# Reshaping a minibinder against a NIPSNAP protein

An arginine projects from a helix of the target, a NIPSNAP protein from Alphaproteobacteria, offering a charged tip for hydrogen bonds and a long stem for nonpolar contact. A 91-residue minibinder was modelled against the surface around it.

Target sequence: MPQIIEILLYKLTPGTGGAFFETMQSISVPLHKQNGIDVVWHGQSMHDPDGYGLIRAFADMPALEAAQSALYASEAWRAGPREAIVSRIVTATRIVIPMNADAVNGLRKQGYYAHSAGS

Starting binder: SELKEIARAYLEENKDELRAIVEQLSGKPADLSDMQVFNAEEVENDLGILYEVGVIITWENGRSGKLRVYLSIKDGSIVSVELDPAVAFEQ

The two are predicted to dock like this:
């Protein structure tokens, strides 16, 4: 059961927000799930297409550290999406806060967001 | 992509020096065995014409680091190295 979430906020290279979302959605998020990491939400910021958010849930801090270290050391990450993801991040900030499972599910129900012209 | 290959070759030639600089700047061990050159450009500044090279490396905890490396276009020697913020690589 998740008891913490990590919230990451990125500033991306100008103009790359859409491509970043596509890489996250098609490659990085599936890879996270394959490695047992719960990506609760990801997407472009509504106010800035090159602002980006990522919310991941974990049982506790040791679980977060172990899971992320294993993912980022993996060949699938290093030979897969790493270059496309890491090259586009200009800055990143994160917080890790307590969050019970019901609250996590509330965030998950919001769905992902991208700056498509789909209205 | 040809310029990225040239830059990678120069970085491999200077790998021990690059590692020492990165460790000095970061205060932690660096593993350059899987470094990726994601960008390379010819730039001009007060030091003349250089290659500005974007490089992804792996820290000992498996997380990525990002460098900006300036190389001499004459012989590929390292002119300077900048670390991007460490938190940029916690995805």
């Amino acid at each position: 059961m998740p008891q913490i979430i990590e919230i990451l906020l990125y500033k991306l290279t100008p103009g790359t927000g859409g491509a970043f979302f596509e890489t996250m959605q098609s490659i990085s998020v599936p890879l996270h799930k394959q490695n047992g990491i719960d990506v609760v939400w990801h997407g472009q910021s509504m106010h800035d297409p090159d602002g980006y958010g990522l919310i991941r849930a974990f049982a506790d801090m040791p679980a977060l550290e172990a899971a992320q270290s294993a993912l980022y050391a993996s060949e699938a990450w290093r030979a897969g999406p790493r270059e496309a993801i890491v090259s586009r991040i200009v800055t990143a900030t994160r917080i890790v806060i307590p969050m019970n499972a019901d609250a996590v599910n509330g965030l998950r129900k919001q769905g992902y967001y991208a700056h498509s012209a789909g209205s | 992509s040809e310029l990225k290959e040239i830059a990678r070759a120069y970085l491999e030639e200077n790998k021990d020096e690059l590692r020492a600089i990165v460790e000095q700047l970061s205060g932690k061990p660096a593993d350059l065995s899987d470094m990726q050159v994601f960008n390379a450009e010819e730039v001009e500044n007060d030091l003349g014409i250089l290659y500005e090279v974007g490089v992804i490396i792996t820290w000992e905890n498996g997380r990525s680091g990002k460098l900006r490396v300036y190389l001499s276009i004459k012989d590929g020697s390292i002119v300077s190295v900048e670390l991007d913020p460490a938190v940029a690589f916690e995805q």

That arginine, Arg82, initially met binder residues Asp34, Gln36, Ile56 and Thr58, while the binder's tail reached toward target Tyr10 and Trp77. Each mutant was made from, and compared with, the working design, meaning the best one so far. All structures, gains, losses and ties described here were computed rather than measured.

## 1. Asp34Lys

Asp34Lys left predicted binding about the same and was not kept. This binder loop position lost its salt bridges to target Arg78 and Arg82 but retained a backbone hydrogen bond to Arg82, suggesting that the charge pairing added little.

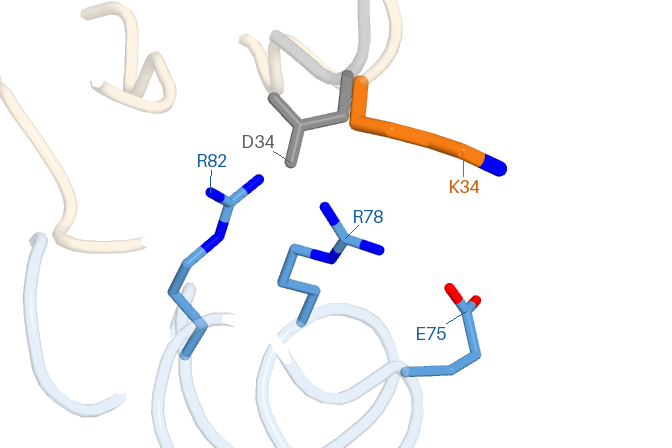
Asp34Lys near target Glu75, Arg78 and Arg82, with the old side chain gray, the new one orange and target residues blue. Here and below, any dashes link polar atoms that lie close in one sampled model; the text goes by what most predictions agree on, which may be fewer bonds.

## 2. Gly62Tyr

Gly62Tyr was favored by the calculation and entered the working design. Glycine, in the binder's third strand, had only grazed target Tyr72 and Ala73. Tyrosine lay against both and against Ser69, probably covering helix surface that glycine left open.

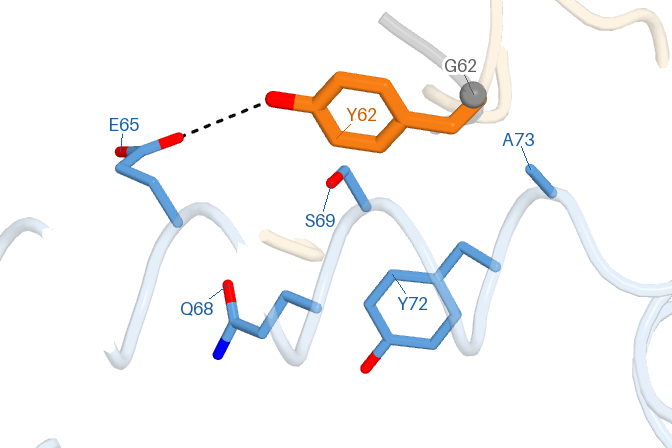
Gly62Tyr with target Ser69, Tyr72 and Ala73.

## 3. Asp34Leu, Gln36Lys and Tyr62Gly

With Asp34Leu, Gln36Lys and Tyr62Gly, predicted binding was far weaker. Leucine gave up the salt bridges to target Arg78 and Arg82, and glycine uncovered the target helix. In the first strand, position 36 traded a hydrogen bond to target Arg82 for a salt bridge to Glu83, which evidently could not offset the combined losses.

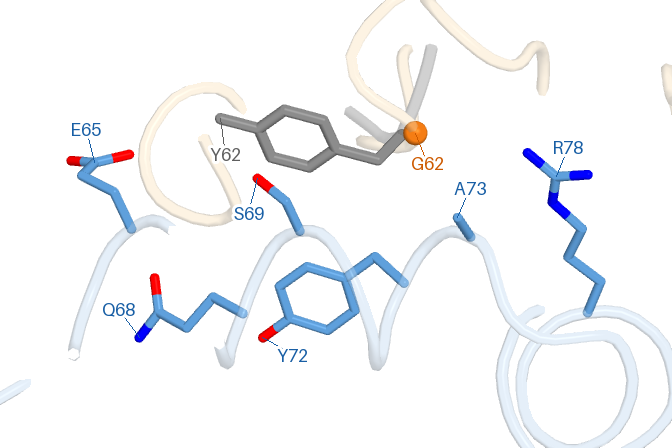
Tyr62Gly beside target Ser69, Tyr72 and Ala73.

## 4. Glu17Ala, Thr58Glu and Val87Ala

The mutant carrying Glu17Ala, Thr58Glu and Val87Ala was inferior by the score. In the second strand, threonine's hydrogen bond to target Arg82 became a salt bridge. Binder position 87 lost a faint contact with target Val86, and helix position 17 made no lasting contact either way. No single replacement could be blamed.

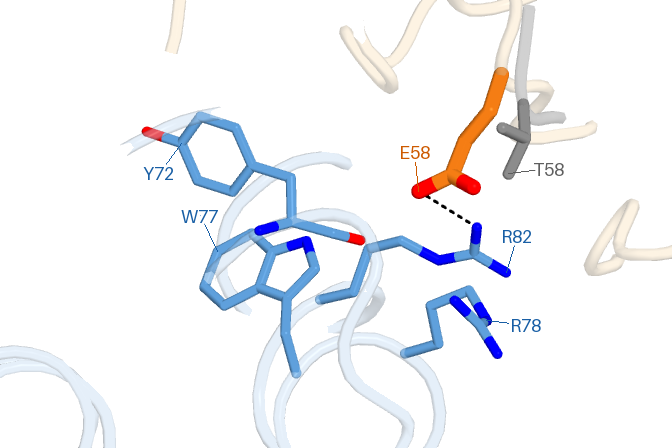
Thr58Glu with target Trp77, Arg78 and Arg82.

## 5. Ala86Ser and Glu90Ala

Ala86Ser and Glu90Ala made the binder more likely to bind, by the model, and both were carried forward. In the tail, Glu90 had hovered near target Leu8, Arg56 and Tyr72, whereas alanine settled against target Ala92. Binder position 86 stayed peripheral, and Tyr62 lost contact with target Ser69. A small nonpolar residue may have suited position 90, although neither replacement was tested alone.

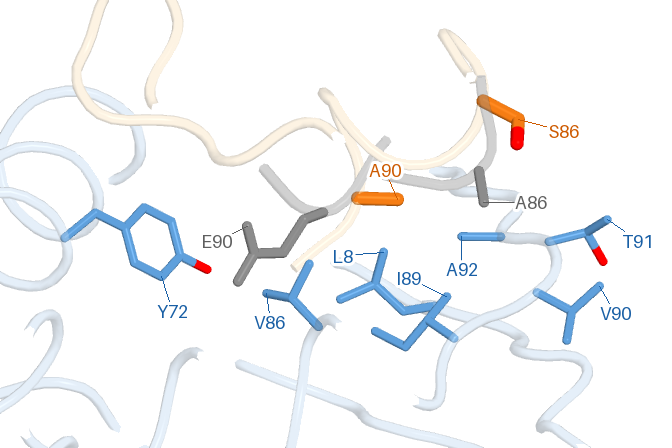
Glu90Ala and Ala86Ser near target Leu8, Val90, Thr91 and Ala92.

## 6. Tyr62Gly

Tyr62Gly alone weakened predicted binding. Close contact with target Tyr72 and Ala73 dwindled to a light touch. This reversal supported the inference that the ring was useful because it covered those residues.

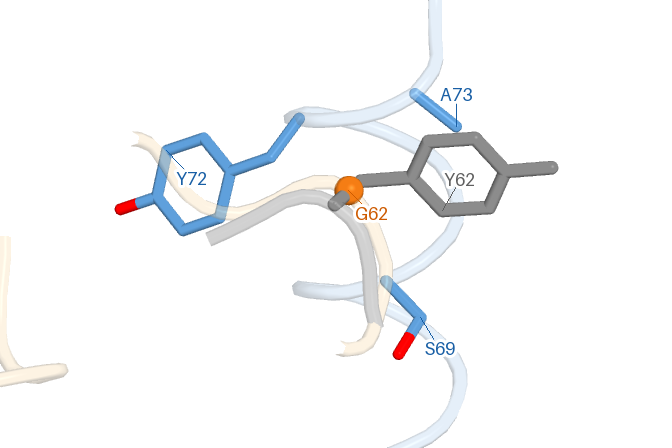
Tyr62Gly facing target Ser69, Tyr72 and Ala73.

## 7. Asn61Asp, Tyr62Gly and Val87Leu

The calculation disfavored Asn61Asp, Tyr62Gly and Val87Leu together. Binder Asp61 gained a backbone hydrogen bond to target Ser69, and Leu87 rested against target Ile89 as valine had. Binder Lys66 lost its bond to the backbone of target Ser87. Removing the tyrosine, already costly alone, was the likeliest cause.

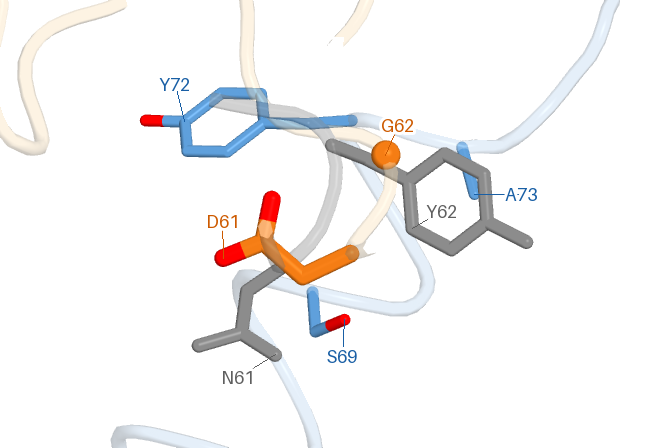
Tyr62Gly and Asn61Asp with target Ser69, Tyr72 and Ala73.

## 8. Gln36Phe, Arg63Glu and Ala90Phe

Gln36Phe, Arg63Glu and Ala90Phe gave a mutant far inferior by the score. Phe36 leaned on target Glu83 but could not hydrogen-bond to Arg82. The charge reversal in the third strand erased a salt bridge to target Glu65 and contacts with Gln68 and Tyr72. Phe90 left target Ala92 and only skimmed the surface around Leu8 and Tyr10. Any of these losses could have contributed.

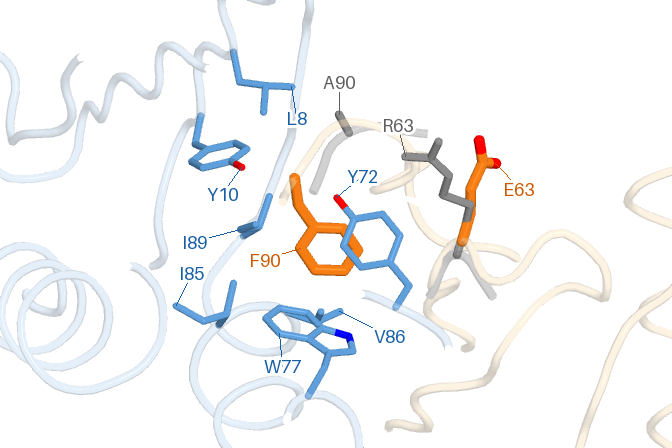
Ala90Phe and Arg63Glu with target Leu8, Tyr10, Tyr72 and Ile89.

## 9. Asn61Asp and Tyr62Gly

Pairing Asn61Asp with Tyr62Gly left the binder less likely to bind, by the model. The loop aspartate again made a backbone hydrogen bond to target Ser69, and binder Phe89 gained contact with target Ala92, Thr93 and Arg94. These additions apparently did not make up for uncovering target Tyr72 and Ala73.

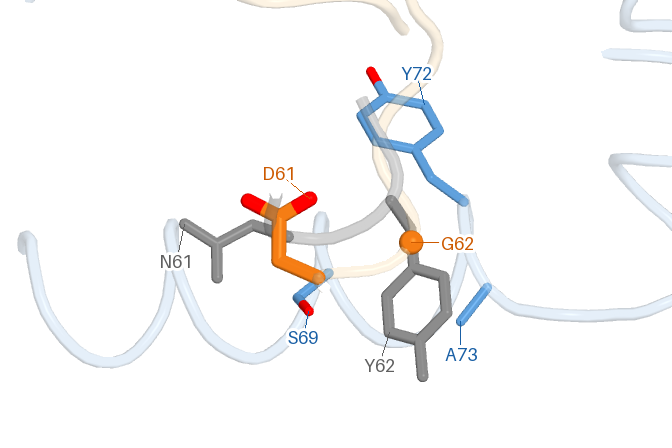
Tyr62Gly and Asn61Asp beside target Ser69, Tyr72 and Ala73.

## 10. Gln36Lys and Ile56Thr

Predicted binding was much weaker after Gln36Lys and Ile56Thr. Lysine lost glutamine's hydrogen bond to target Arg82. In the second strand, isoleucine had spanned target Arg82, Glu83, Val86 and Ser87, while threonine touched Val86 and hydrogen-bonded to Glu83. Binder Phe38 also slipped off Glu83. The mutant probably suffered from both polar and nonpolar losses.

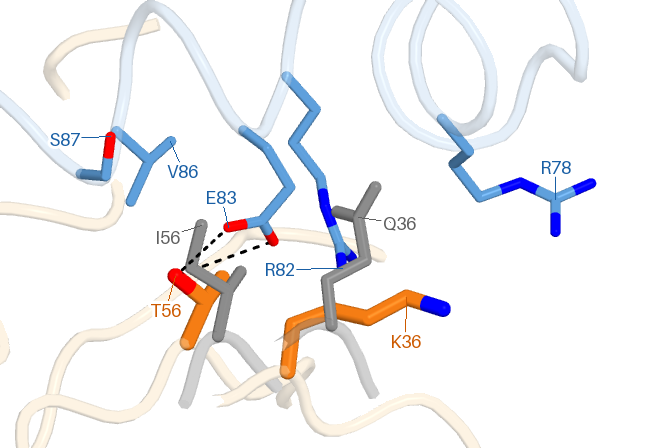
Ile56Thr and Gln36Lys with target Arg82, Glu83, Val86 and Ser87.

## 11. Thr58Ser

Thr58Ser was neutral by the score, so threonine stayed. Serine preserved the hydrogen bond to target Arg82, which suggested that threonine's extra methyl group was dispensable.

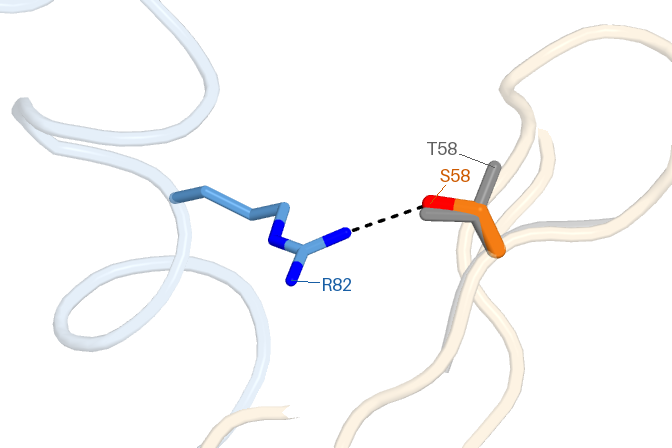
Thr58Ser next to target Arg82.

## 12. Asn61Asp, Pro85Glu and Val87Leu

The combination of Asn61Asp, Pro85Glu and Val87Leu was superior by the score and became the working design. These loop positions behaved much as before: 61 brushed target Ser69, 85 had no stable partner, and 87 lay against target Ile89. Elsewhere, binder Gln36 gained a hydrogen bond to the backbone of target Arg78. The replaced residues' own contacts did not explain the gain.

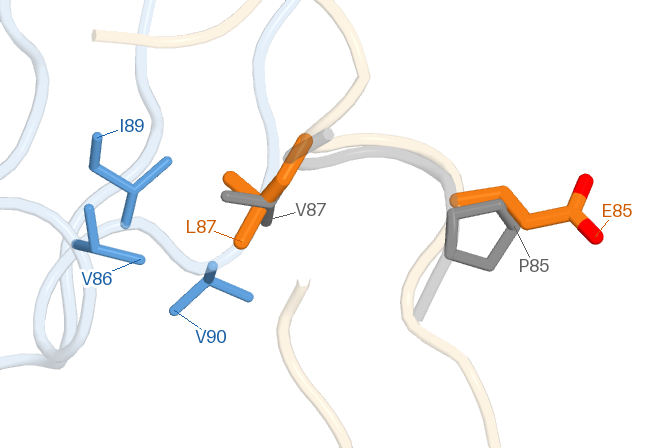
Val87Leu and Pro85Glu with target Val86, Ile89 and Val90.

## 13. Gln36Ser and Arg63Leu

Gln36Ser with Arg63Leu was disfavored by the calculation. Serine bonded to target Glu83 in place of Arg78 and Arg82, perhaps being too short to reach them. Leucine lost arginine's contacts with target Gln68 and Tyr72. Any relief from removing a positive charge near target Arg94 seemed insufficient.

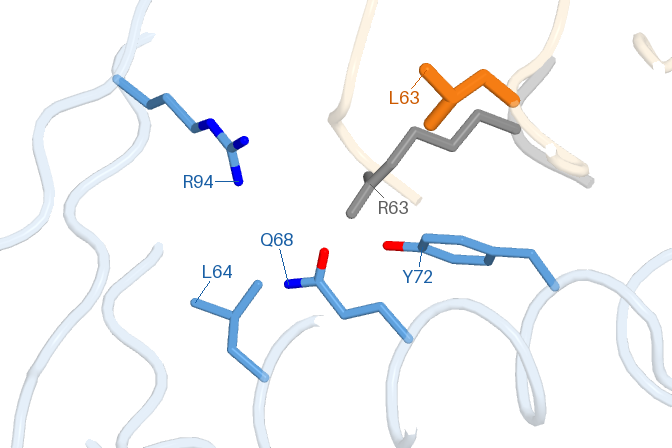
Arg63Leu among target Leu64, Gln68, Tyr72 and Arg94.

## 14. Ile56Val and Tyr62Phe

Ile56Val and Tyr62Phe produced weaker predicted binding. Phenylalanine still covered target Tyr72 and Ala73. Valine kept target Arg82 and Val86 but no longer reached Glu83 or Ser87, and binder Lys4 lost its salt bridge to Glu83. The contacts pointed toward the shorter side chain at 56, without clearing the loss of tyrosine's hydroxyl.

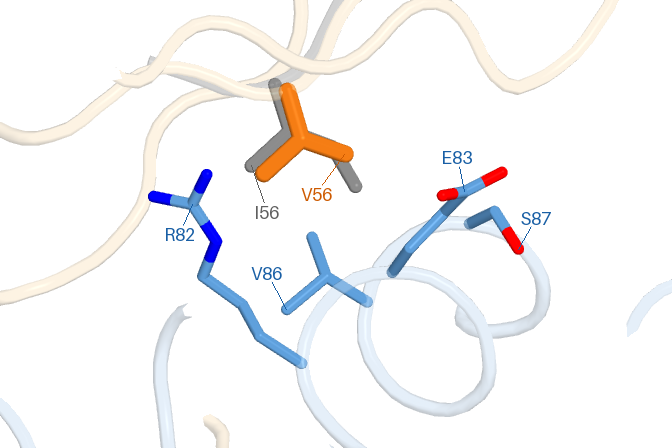
Ile56Val with target Arg82, Glu83, Val86 and Ser87.

## 15. Thr58Trp and Gln91Phe

With Thr58Trp and Gln91Phe, the binder was far less likely to bind, by the model. Tryptophan lay along target Arg78 and Arg82 but lacked threonine's hydrogen bond. The terminal phenylalanine nestled among nonpolar target residues, including Trp77, Ile85 and Ile89, while backbone hydrogen bonds to Tyr10, Arg56 and Tyr72 disappeared. Nonpolar contact appeared to be a poor exchange for hydrogen bonding at one or both positions.

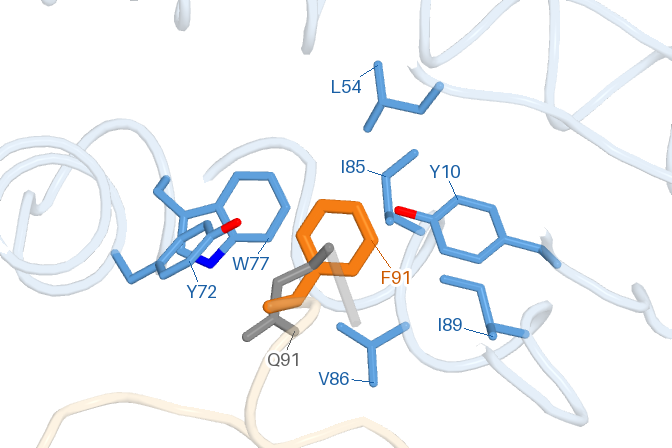
Gln91Phe among target Tyr10, Tyr72, Trp77, Ile85 and Ile89.

## 16. Tyr62Gly

Tyr62Gly, made in the updated working design, was again inferior by the score. Contact with target Tyr72 and Ala73 faded, and binder Gln36 lost its bond to target Arg78. A new backbone hydrogen bond from binder Asp61 to target Ser69 did not rescue the mutant.

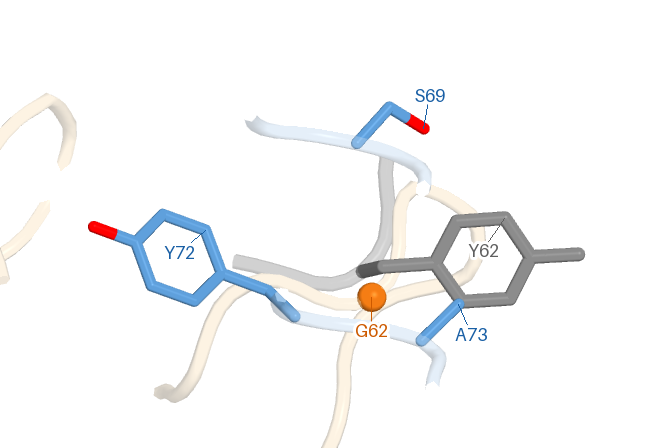
Tyr62Gly near target Ser69, Tyr72 and Ala73.

## 17. Asp46Ser

Asp46Ser made no appreciable difference to predicted binding and was not adopted. Neither side chain engaged the target from this binder loop, consistent with the tie.

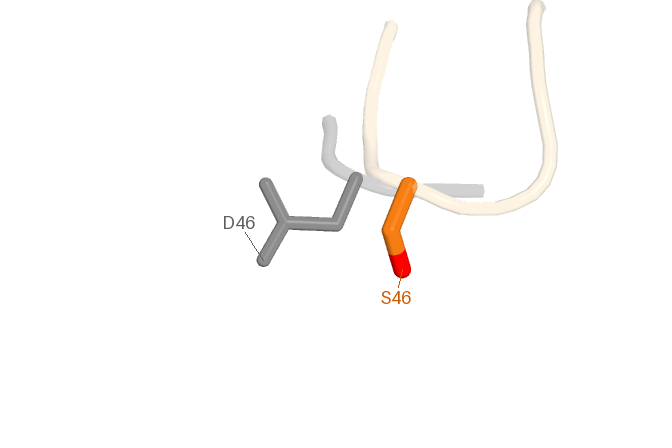
Asp46Ser, with no target residue close enough to be drawn.

## 18. Gln36His

Gln36His was strongly disfavored by the calculation. Histidine hydrogen-bonded to target Glu83, abandoning Arg82 and the Arg78 backbone. Binder Asp34 also lost its backbone bond to Arg82, although binder Ser64 gained a bond to that arginine. Glutamine's flexible amide can donate and accept hydrogen bonds at once, probably in a geometry the ring could not match.

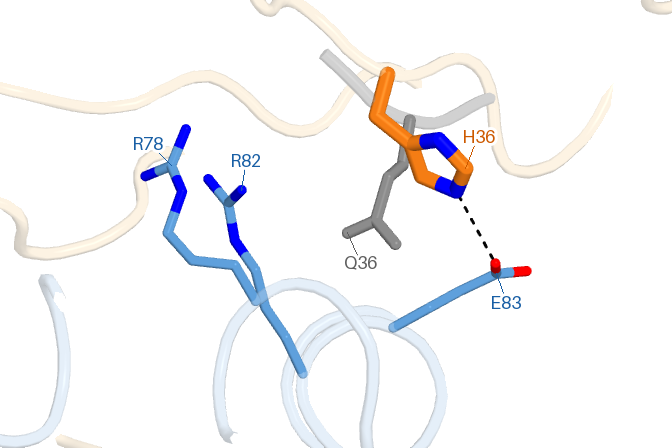
Gln36His with target Arg78, Arg82 and Glu83.

## 19. Phe38Lys

Phe38Lys made predicted binding far weaker. The first-strand ring had covered target Glu83 and Ser87. Lysine kept only the Ser87 contact and formed no salt bridge, and binder Gln36 also lost contact with Glu83. The glutamate seemed to serve here as a surface for the ring, despite its charge.

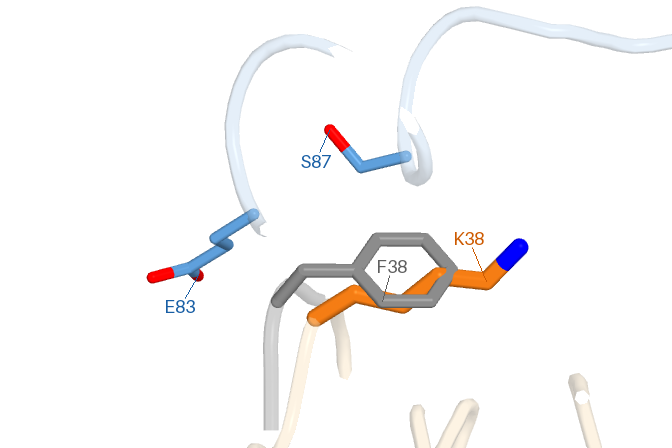
Phe38Lys beside target Glu83 and Ser87.

## What the target wants from a binder

The best design was mutant 12, which carried Asn61Asp, Gly62Tyr, Pro85Glu, Ala86Ser, Val87Leu and Glu90Ala. Its predicted binding was far stronger than the starting binder's, and its interface was modelled with confidence.

Final binder: SELKEIARAYLEENKDELRAIVEQLSGKPADLSDMQVFNAEEVENDLGILYEVGVIITWEDYRSGKLRVYLSIKDGSIVSVELDESLAFAQ

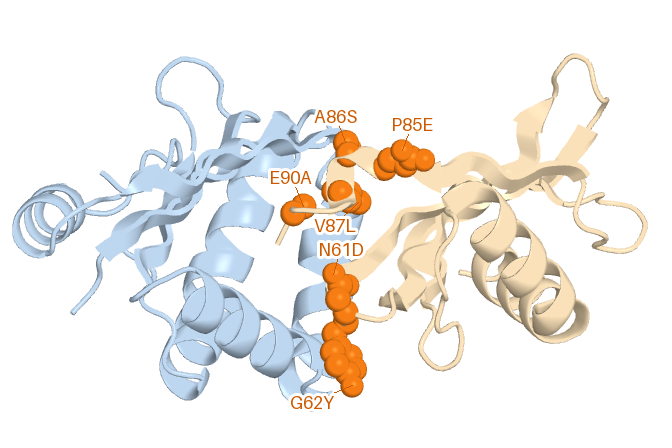
The final complex, with the target pale blue, the binder pale orange and side chains that differ from the start as orange spheres.

The predictions favored glutamine at binder position 36, bonded to target Arg82 and the Arg78 backbone. Beside it, they favored phenylalanine at 38 and, less certainly, isoleucine at 56, covering the helix around target Glu83 and Ser87. Either threonine or serine served at 58. An aromatic ring at 62, over target Tyr72 and Ala73, was the only gain traced to a single replacement.

Combined replacements gave more tentative support to arginine at 63 against target Gln68, alanine at 90, and glutamine at 91 with its backbone hydrogen bonds. Binder Lys66, which bonded to the target backbone, was never replaced.

The calculations argued against glycine at 62, lysine at 38 and histidine at 36, and every other mutant that gave up Gln36 also fared worse. Mutants that exchanged hydrogen bonds for new salt bridges or bulky rings lost ground too. Overall, the predictions favored uncharged hydrogen-bonding partners for target Arg82, flanked by close nonpolar coverage of the target's helices.